Substitutions in an antibody Fv modelled against a Flavobacteriales HTH domain-containing protein

Target sequence: MRIRTIQKLIDLITQENTGNAKKISVLLGISERMVYKYLQILKQDFNAPVVFCRKKNSYVYTEKGNLNLYWQKK

Starting Fv sequences: VH: QVQLVESGGGLVKPGGSLRLSCAASGFTFSSKEMSWVRQAPGKGLEWVGRIRSKPNSYTTDYAAPVKGRFTFSRDDSKNTLYLQMSSLKTEDTALYYCTTRLLDPIDDRGLDYYWGQGTLVTVSS VL: DIQMTQSPSSLSASVGDRVTITCRASQSISSYLNWYQQKPGKAPKFLIYAADILKGGVPSRFRGSGSGTDFTLTISSLQPEDFATYYCQQLYSNPWTFGQGTKVEIK

The two are predicted to dock like this:
Amino acid sequence: MRIRTIQKLIDLITQENTGNAKKISVLLGISERMVYKYLQILKQDFNAPVVFCRKKNSYVYTEKGNLNLYWQKK
Amino acid sequence: QVQLVESGGGLVKPGGSLRLSCAASGFTFSSKEMSWVRQAPGKGLEWVGRIRSKPNSYTTDYAAPVKGRFTFSRDDSKNTLYLQMSSLKTEDTALYYCTTRLLDPIDDRGLDYYWGQGTLVTVSS
Amino acid sequence: DIQMTQSPSSLSASVGDRVTITCRASQSISSYLNWYQQKPGKAPKFLIYAADILKGGVPSRFRGSGSGTDFTLTISSLQPEDFATYYCQQLYSNPWTFGQGTKVEIK
């Protein structure tokens, strides 16, 4: 699993511009199986409230929030 | 089967203290954000606050009316959420629910909110 | 804090009626809005998330719509089990406030 690839997925979800899993597969250059694996990681390991919205044709978050995949110094 | 069971409610005088518990089962408690919501008799729902899980360092957020008087904590080894209330006021009288949001690992639309039955806190002279 | 104002506060309706409940936010909340149903003596039951997505198992007569500040819950043909109080909740910013509720009563 590549951190850069999952970060790209996070960014697309935030923009509500992912398409379905097939489109994400093409955009990220990974298999559809890997797309679902990354989504499962976001939902289960990061507790991100990701669902698919048919109206927007995109994965979306159901709560306003942010995911940080790297160390943040304040 | 997801289950949340609140306990510890009762009658207390203004200025008093009370500790509520929420026992959780049927899901991985240690990785889930937990929330408290209350409902005064005959009134609507009021968000009280939340406590995040260990990856988010157990950070908390409180609604303004309870900030400084209520403290959330959790014991992941006992699958139990706590609400410590102090300096209680008559306006804190309510049924207190614990809640959580769970996501299906596979189903893209598998989101649900689970609620306990509530525990009643009565603050009265 | 974001205030959520529901209209009407209560309504009376007959089985088969179309019922419309509105929820208005004091500022834009995008589509970060849940709907809940609550019957007397019971915990709230989750119906809709992201303003317009039905939770699995919720009857298709329920429909959510809206974005920004104005949101609507519609029941296309009211059934006996739909007499309850309905709440919206915003999930845009803390505190995650609820509307005051709309009670749907039998006429």
């Amino acid at each position: 699993m590549r951190i850069r690839t999952i970060q790209k997925l996070i960014d697309l979800i935030t923009q509500e511009n992912t398409g379905n899993a097939k489109k994400i597969s093409v955009l990220l250059g990974i298999s559809e199986r890997m797309v679902y694996k990354y989504l499962q990681i976001l939902k289960q390991d990061f507790n991100a409230p990701v669902v698919f919205c048919r109206k927007k044709n995109s994965y979306v978050y159901t709560e306003k929030g942010n995911l940080n995949l790297y160390w943040q110094k304040k | 089967q997801v289950q949340l069971v609140e306990s510890g409610g009762g009658l207390v005088k203004p200025g008093g203290s009370l500790r509520l518990s929420c026992a959780a089962s049927g899901f991985t408690f240690s990785s889930k954000e937990m929330s408290w919501v209350r409902q005064a008799p005959g009134k609507g729902l009021e968000w009280v606050g939340r406590i995040r899980s260990k990856p988010n360092s157990y950070t908390t957020d409180y609604a303004a009316p309870v900030k400084g008087r209520f403290t959330f904590s959790r014991d992941d080894s006992k699958n139990t959420l706590y609400l410590q209330m102090s300096s209680l006021k008559t306006e804190d009288t309510a049924l207190y629910y614990c809640t959580t949001r769970l996501l299906d690992p596979i189903d893209d639309r598998g989101l649900d909110y689970y609620w306990g039955q509530g525990t009643l806190v009565t603050v009265s002279s | 804090d974001i205030q959520m104002t529901q209209s009407p506060s209560s309504l009376s309706a007959s089985v088969g009626d179309r019922v419309t409940i509105t929820c208005r936010a004091s500022q834009s909340i995008s589509s970060y809005l849940n709907w809940y149903q609550q019957k007397p003596g019971k915990a709230p039951k989750f119906l809709i998330y992201a303003a317009d997505i039905l939770k699995g198992g919720v009857p298709s007569r329920f429909r959510g719509s809206g974005s920004g500040t104005d949101f609507t819950l519609t029941i296309s043909s009211l059934q006996p089990e739909d007499f309850a109080t309905y709440y919206c909740q915003q999930l845009y910013s803390n505190p995650w406030t609820f509307g005051q509720g709309t009670k749907v009563e039998i006429k």

The site comprised target helix residues Q40, K43 and Q44, the stretch from N47 to K56, the strand and loop from Y59 to N66, and E16. In the starting design, CDR-H3 reached from target Q40 across P49 to F52 and Y59, while the light chain mainly covered target T62, E63 and K64.

Numbering is sequential along each chain, and antibody residues are marked heavy or light. Each step was compared with the incumbent, the best design up to that point. All structures and binding outcomes were predictions about the interface, and none was tested experimentally.

1. Heavy L103T + I106D + R109D with light K55L reduced predicted binding. In CDR-H3, threonine at heavy 103 still lay against target K43 but gave up leucine's contact with P49 and its backbone hydrogen bond to Q44. Heavy D106 bonded to target Q40, whereas heavy D109 lost arginine's bond to the target F52 backbone and its packing on R54. Light 55 made no lasting contact in either form. The starting design was retained.

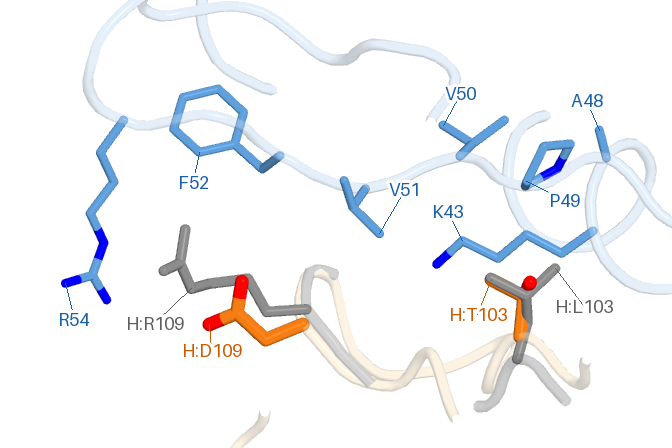
Heavy L103T + R109D near target K43, P49, F52 and R54, with old side chains in gray, new ones in orange and target residues in blue. These views use one predicted model apiece and draw its polar contacts as dashes; only those that persist from model to model count as bonds in the text.

2. With heavy L103A + I106G + R109D + Y113E, predicted binding was greatly reduced. The complex could not be modelled reliably, so no new contacts could be assigned. Removing hydrophobic bulk while adding negative charge to an already acidic CDR-H3 may have unsettled the loop. The starting design remained the incumbent.

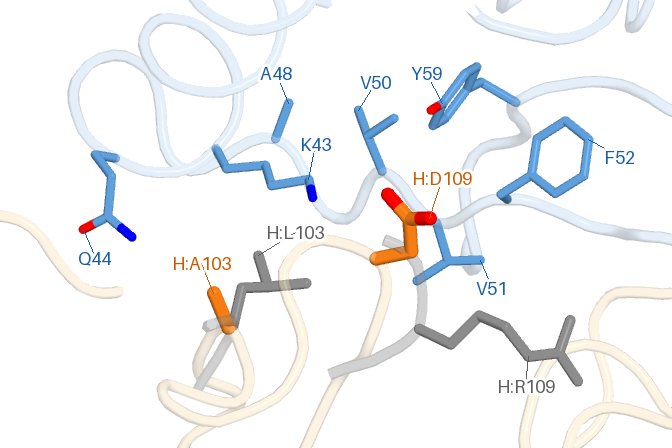
Heavy R109D + L103A beside target K43, Q44, F52 and Y59.

3. Heavy E33Y with light Y49N + A50Y improved predicted binding. Heavy E33, in CDR-H1, had placed a negative charge near target E63; tyrosine instead packed against that glutamate and hydrogen-bonded to it. In CDR-L2, light A50 had only grazed target T62, but tyrosine covered V60 and T62 and bonded to E16. Light framework residue N49 kept contact with target T62 and lost V51. Relief of repulsion and fuller packing were both plausible causes, and all three substitutions were carried forward.

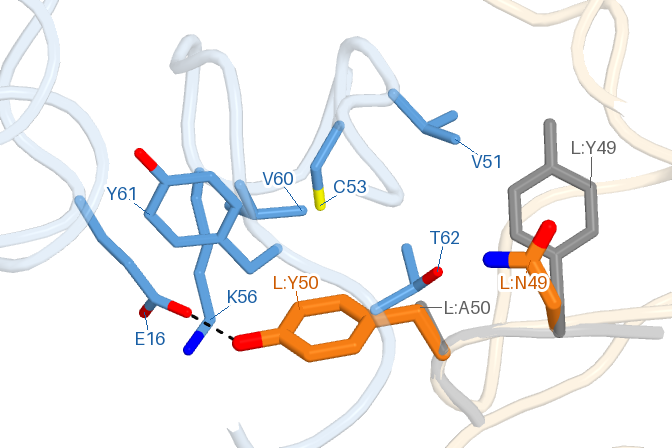
Light A50Y + Y49N with target E16, V51, V60 and T62.

4. Heavy N56K + D112T with light Y32F left predicted binding essentially unchanged. Neither heavy position engaged the target consistently. In CDR-L1, light F32 lay against target T62, E63 and K64 as tyrosine had, suggesting that the hydroxyl was dispensable. Elsewhere, heavy Y33 exchanged its contacts with target E63 for packing on N47. The set was not adopted.

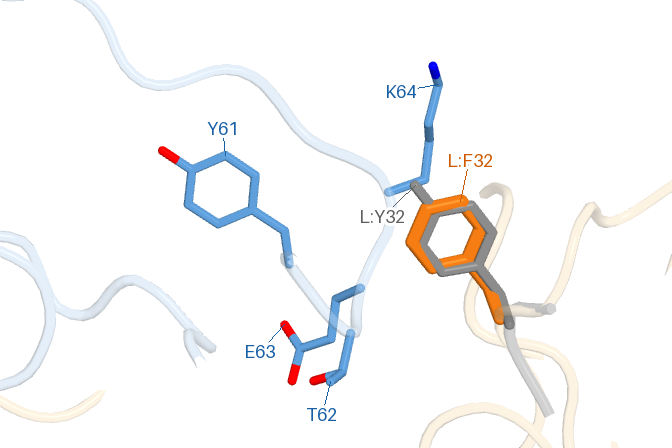
Light Y32F next to target T62, E63 and K64.

5. After heavy K32T alone, predicted binding was about the same. This CDR-H1 lysine had only brushed target N47, and threonine formed a hydrogen bond to it. Backbone bonds from heavy S31 to target N47 and from heavy L103 to target Q44 disappeared, perhaps offsetting the gain. The step 3 design stayed in place.

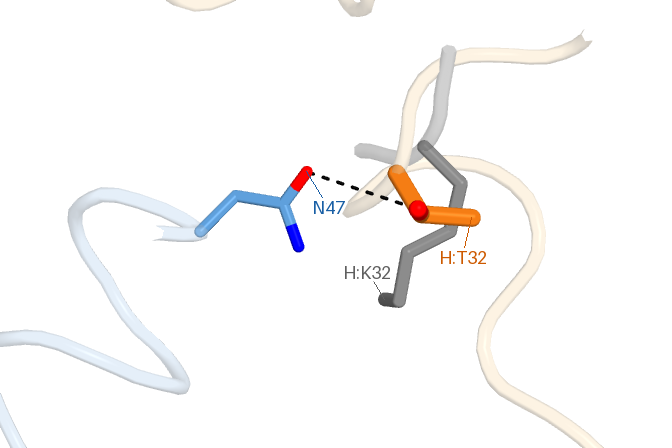
Heavy K32T and target N47.

6. Heavy L103P with light Y50S + L91G sharply reduced predicted binding. The Fv shifted on the target, and heavy P103 met target Q44 instead of K43 and P49. Light S50 lost target E16 and V60, while light G91, in CDR-L3, traded packing on target E63 for a backbone bond with K64. Heavy Y33 also lost target E63. A constrained CDR-H3 backbone and smaller light-chain side chains could each have contributed. The incumbent was kept.

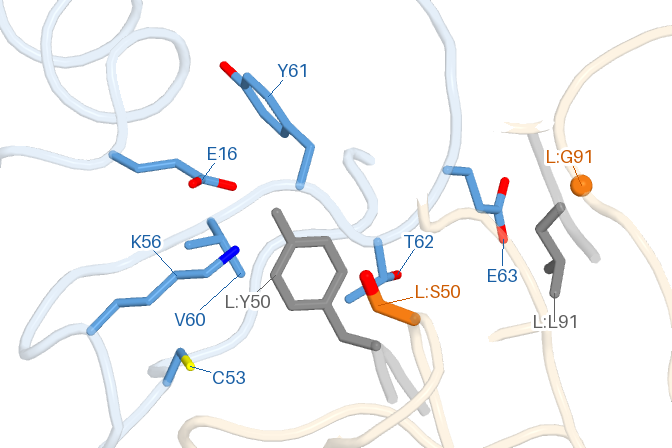
Light Y50S + L91G among target E16, V60, T62 and E63.

7. Heavy L103W + P105T with light N49L + D52Q made no appreciable difference to predicted binding. Heavy W103 preserved packing on target K43 and P49, but heavy T105 lost proline's hold on the target helix. Light L49 added contact with target V51, and light 52 stayed peripheral. Several CDR-H3 backbone bonds to target K43 and F52 were lost, possibly balanced by new contacts such as light Y50 bonding to target K56. Nothing was carried forward.

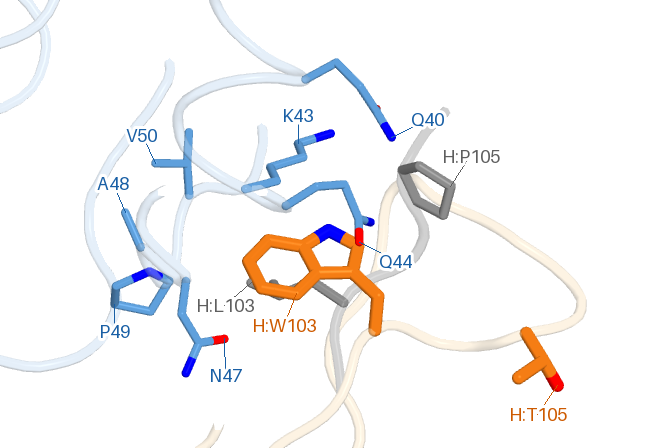
Heavy L103W + P105T alongside target Q40, K43, Q44 and P49.

8. For heavy Y33K with light L91Y + Y92N, predicted binding fell far below that of the incumbent, which was retained. No dependable binding geometry emerged. The replaced residues had all packed on target E63 or K64, so disruption around that loop was a likely cause, despite the lysine's potential to pair with a glutamate.

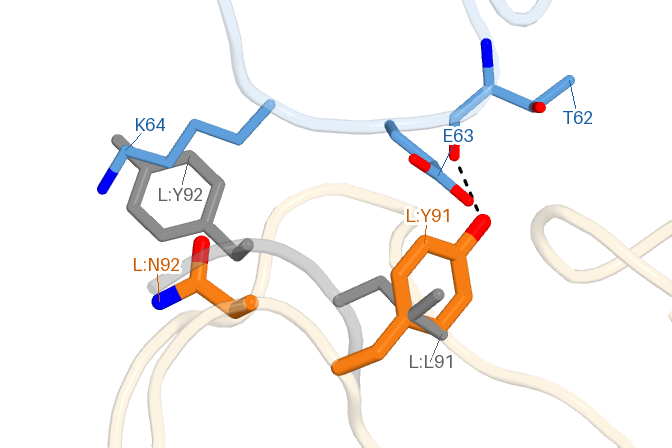
Light L91Y + Y92N near target T62, E63 and K64.

9. Heavy L103V on its own improved predicted binding and was carried forward. Valine kept the contact with target K43 but lost the packing on P49 and the backbone bond to Q44. Heavy L111 now rested on target P49, and heavy P105 lost its backbone bond to target K43. These contacts did not readily explain the gain; a compact, beta-branched side chain may have suited the loop's conformation.

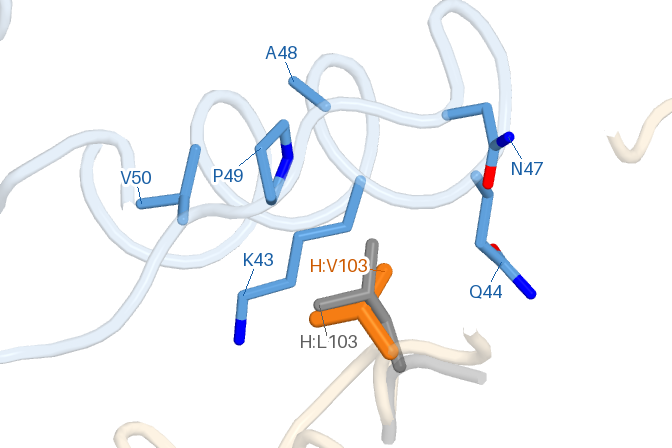
Heavy L103V with target K43, Q44 and P49.

10. Light I53L left predicted binding effectively unchanged. Isoleucine at this CDR-L2 position had packed against target V51 and C53, whereas leucine only skimmed V51. Light N49 also lost a hydrogen bond to target T62. These contacts apparently contributed little, and the step 9 design remained the incumbent.

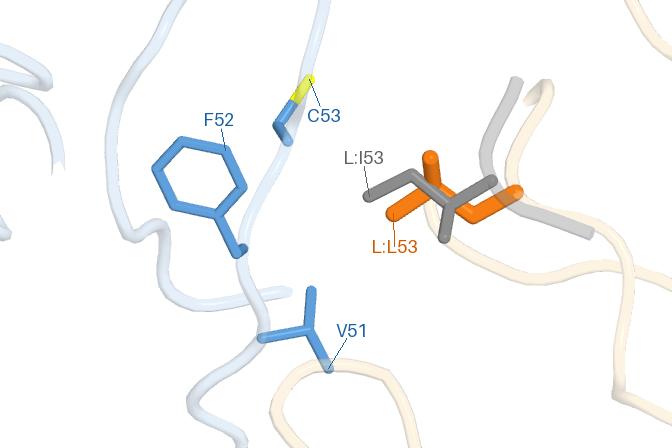
Light I53L beside target V51, F52 and C53.

11. With heavy K32T + N56K and light Y32F + N49Y, predicted binding improved. Restoring tyrosine at light 49 replaced a hydrogen bond to target T62 with packing across both V51 and T62, and light F32 preserved the earlier ring contacts. Heavy T32 and K56 only grazed target N47 and N66, respectively. The first three substitutions had appeared in neutral steps, which pointed toward light N49Y or a combined effect without isolating either. All four entered the incumbent.

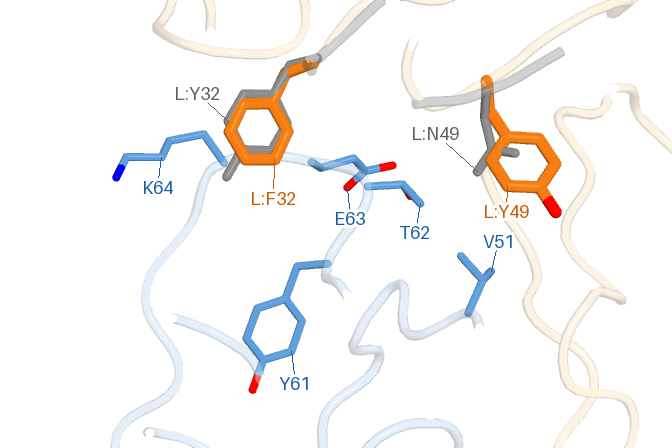
Light Y32F + N49Y with target V51, T62, E63 and K64.

12. The single substitution light F32G greatly reduced predicted binding and was discarded. The phenyl ring had spanned target T62, E63 and K64, but glycine scarcely reached T62. Light I53 also lost contact with target C53. The ring probably supplied a broad surface for the nonpolar portions of these polar loop residues, and glycine may additionally have loosened CDR-L1.

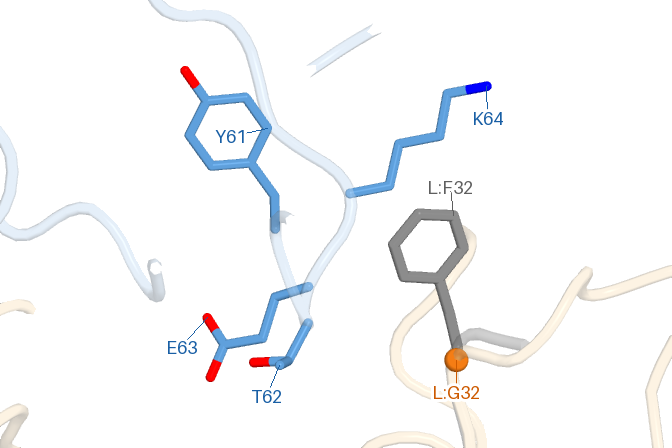
Light F32G next to target T62, E63 and K64.

13. Heavy I106L with light F32L + Y50S reduced predicted binding. Heavy L106 gained contact with target Q40, and light L32 still covered target T62 through K64. The clearest loss was at light 50, where tyrosine had bonded to target E16 and K56 and lain against C53, K56, V60 and T62; serine made only glancing contact. Its effect could not be separated from removal of the ring at light 32. The incumbent stood.

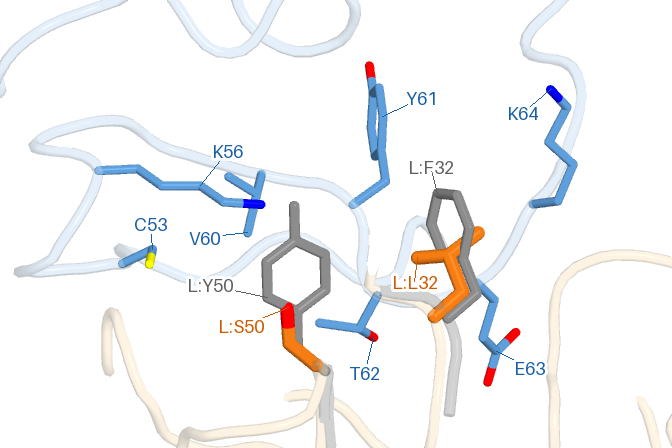
Light Y50S + F32L among target K56, V60, T62, E63 and K64.

14. Following heavy V103T with light K55L + L91I, predicted binding was reduced. Heavy T103 added a hydrogen bond to the target A48 backbone, light I91 retained leucine's contacts, and light 55 stayed out of steady contact. Heavy D107 and D108 lost their backbone bonds to target K43 and F52, respectively. Either this rearrangement or a subtler misfit of isoleucine could have been responsible. The set was dropped.

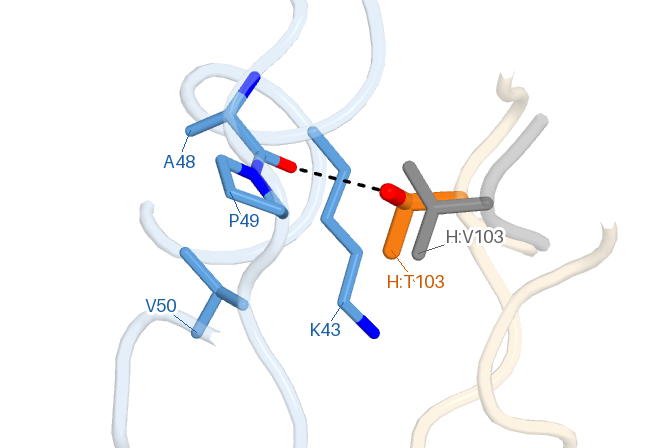
Heavy V103T near target K43, A48 and P49.

15. Heavy R109E with light F32Y + Y50A + L91K lowered predicted binding. Salt bridges formed from heavy E109 to target R54 and from light K91 to target E63, and light Y32 maintained the ring contacts. However, light A50 surrendered nearly all of tyrosine's interactions, and light W96 lost target E63. The new charge pairs may not have repaid the lost packing and the cost of shedding water. The incumbent was retained.

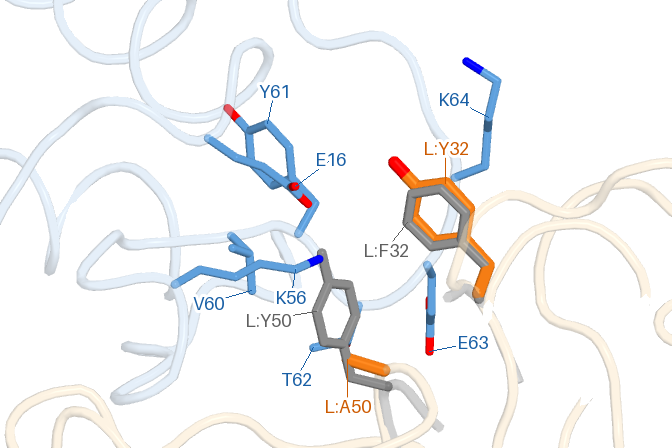
Light F32Y + Y50A beside target E16, K56, T62, E63 and K64.

16. Heavy V103T with light F32Y + Y50A + N94S left predicted binding roughly unchanged and was not adopted. Heavy T103 again bonded to the target A48 backbone, light Y32 kept its packing, and light S94 made no lasting contact. Light A50 touched only target T62. The backbone bonds lost in step 14 were lost again, while heavy D107 gained contacts with target Y36 and Y59. These gains may have compensated, but the contacts did not clearly explain why removing light Y50 was tolerated.

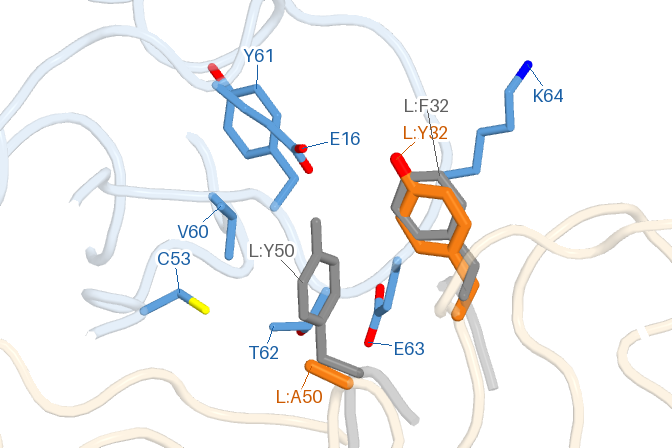
Light Y50A + F32Y with target E16, V60, T62, E63 and K64.

The step 11 design was the best overall, with predicted binding greatly improved over the start. It carried heavy K32T + E33Y + N56K + L103V and light Y32F + A50Y, with light 49 returned to its original tyrosine.

Final Fv sequences: VH: QVQLVESGGGLVKPGGSLRLSCAASGFTFSSTYMSWVRQAPGKGLEWVGRIRSKPKSYTTDYAAPVKGRFTFSRDDSKNTLYLQMSSLKTEDTALYYCTTRLVDPIDDRGLDYYWGQGTLVTVSS VL: DIQMTQSPSSLSASVGDRVTITCRASQSISSFLNWYQQKPGKAPKFLIYYADILKGGVPSRFRGSGSGTDFTLTISSLQPEDFATYYCQQLYSNPWTFGQGTKVEIK

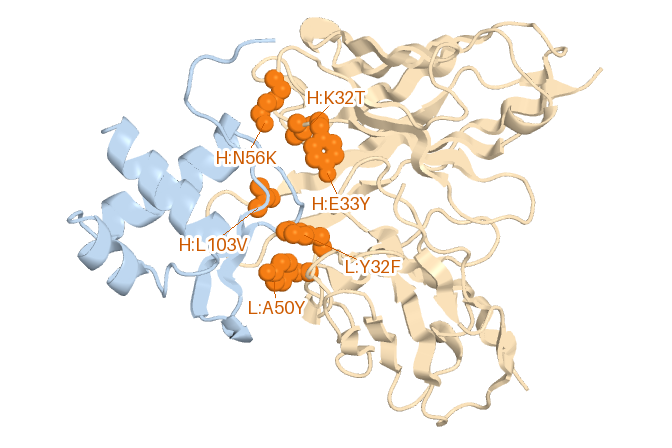
The whole final complex, with the target in pale blue, the Fv in pale orange and side chains that differ from the start as orange spheres.

The predictions favored a binder that enclosed target T62, E63 and K64 with large, mostly aromatic side chains. The firmest evidence was at light 32, where phenylalanine or tyrosine served and glycine did not. Around target E63, the preferred arrangement combined hydrogen bonds from heavy Y33 and Y113, a salt bridge from heavy R101, and packing from light L91 and W96. Tyrosines at light 49 and 50 extended coverage toward target V51, V60 and E16, although light Y50 was dispensable in one combination.

In CDR-H3, the models preferred valine to leucine at heavy 103, against target K43. Heavy P105 lay on the target helix, heavy D108 engaged target F52 and Y59, and heavy L111 covered target P49 and V51, though the loop tolerated some rearrangement.

Besides glycine at light 32, the predictions disfavored a charged residue at heavy 33, an acidic residue at heavy 109, serine at light 50 and every replacement tried for light L91, although these were assessed only alongside other substitutions. Overall, they favored preserving close packing around the target loop, and an added hydrogen bond or salt bridge did not ensure better predicted binding.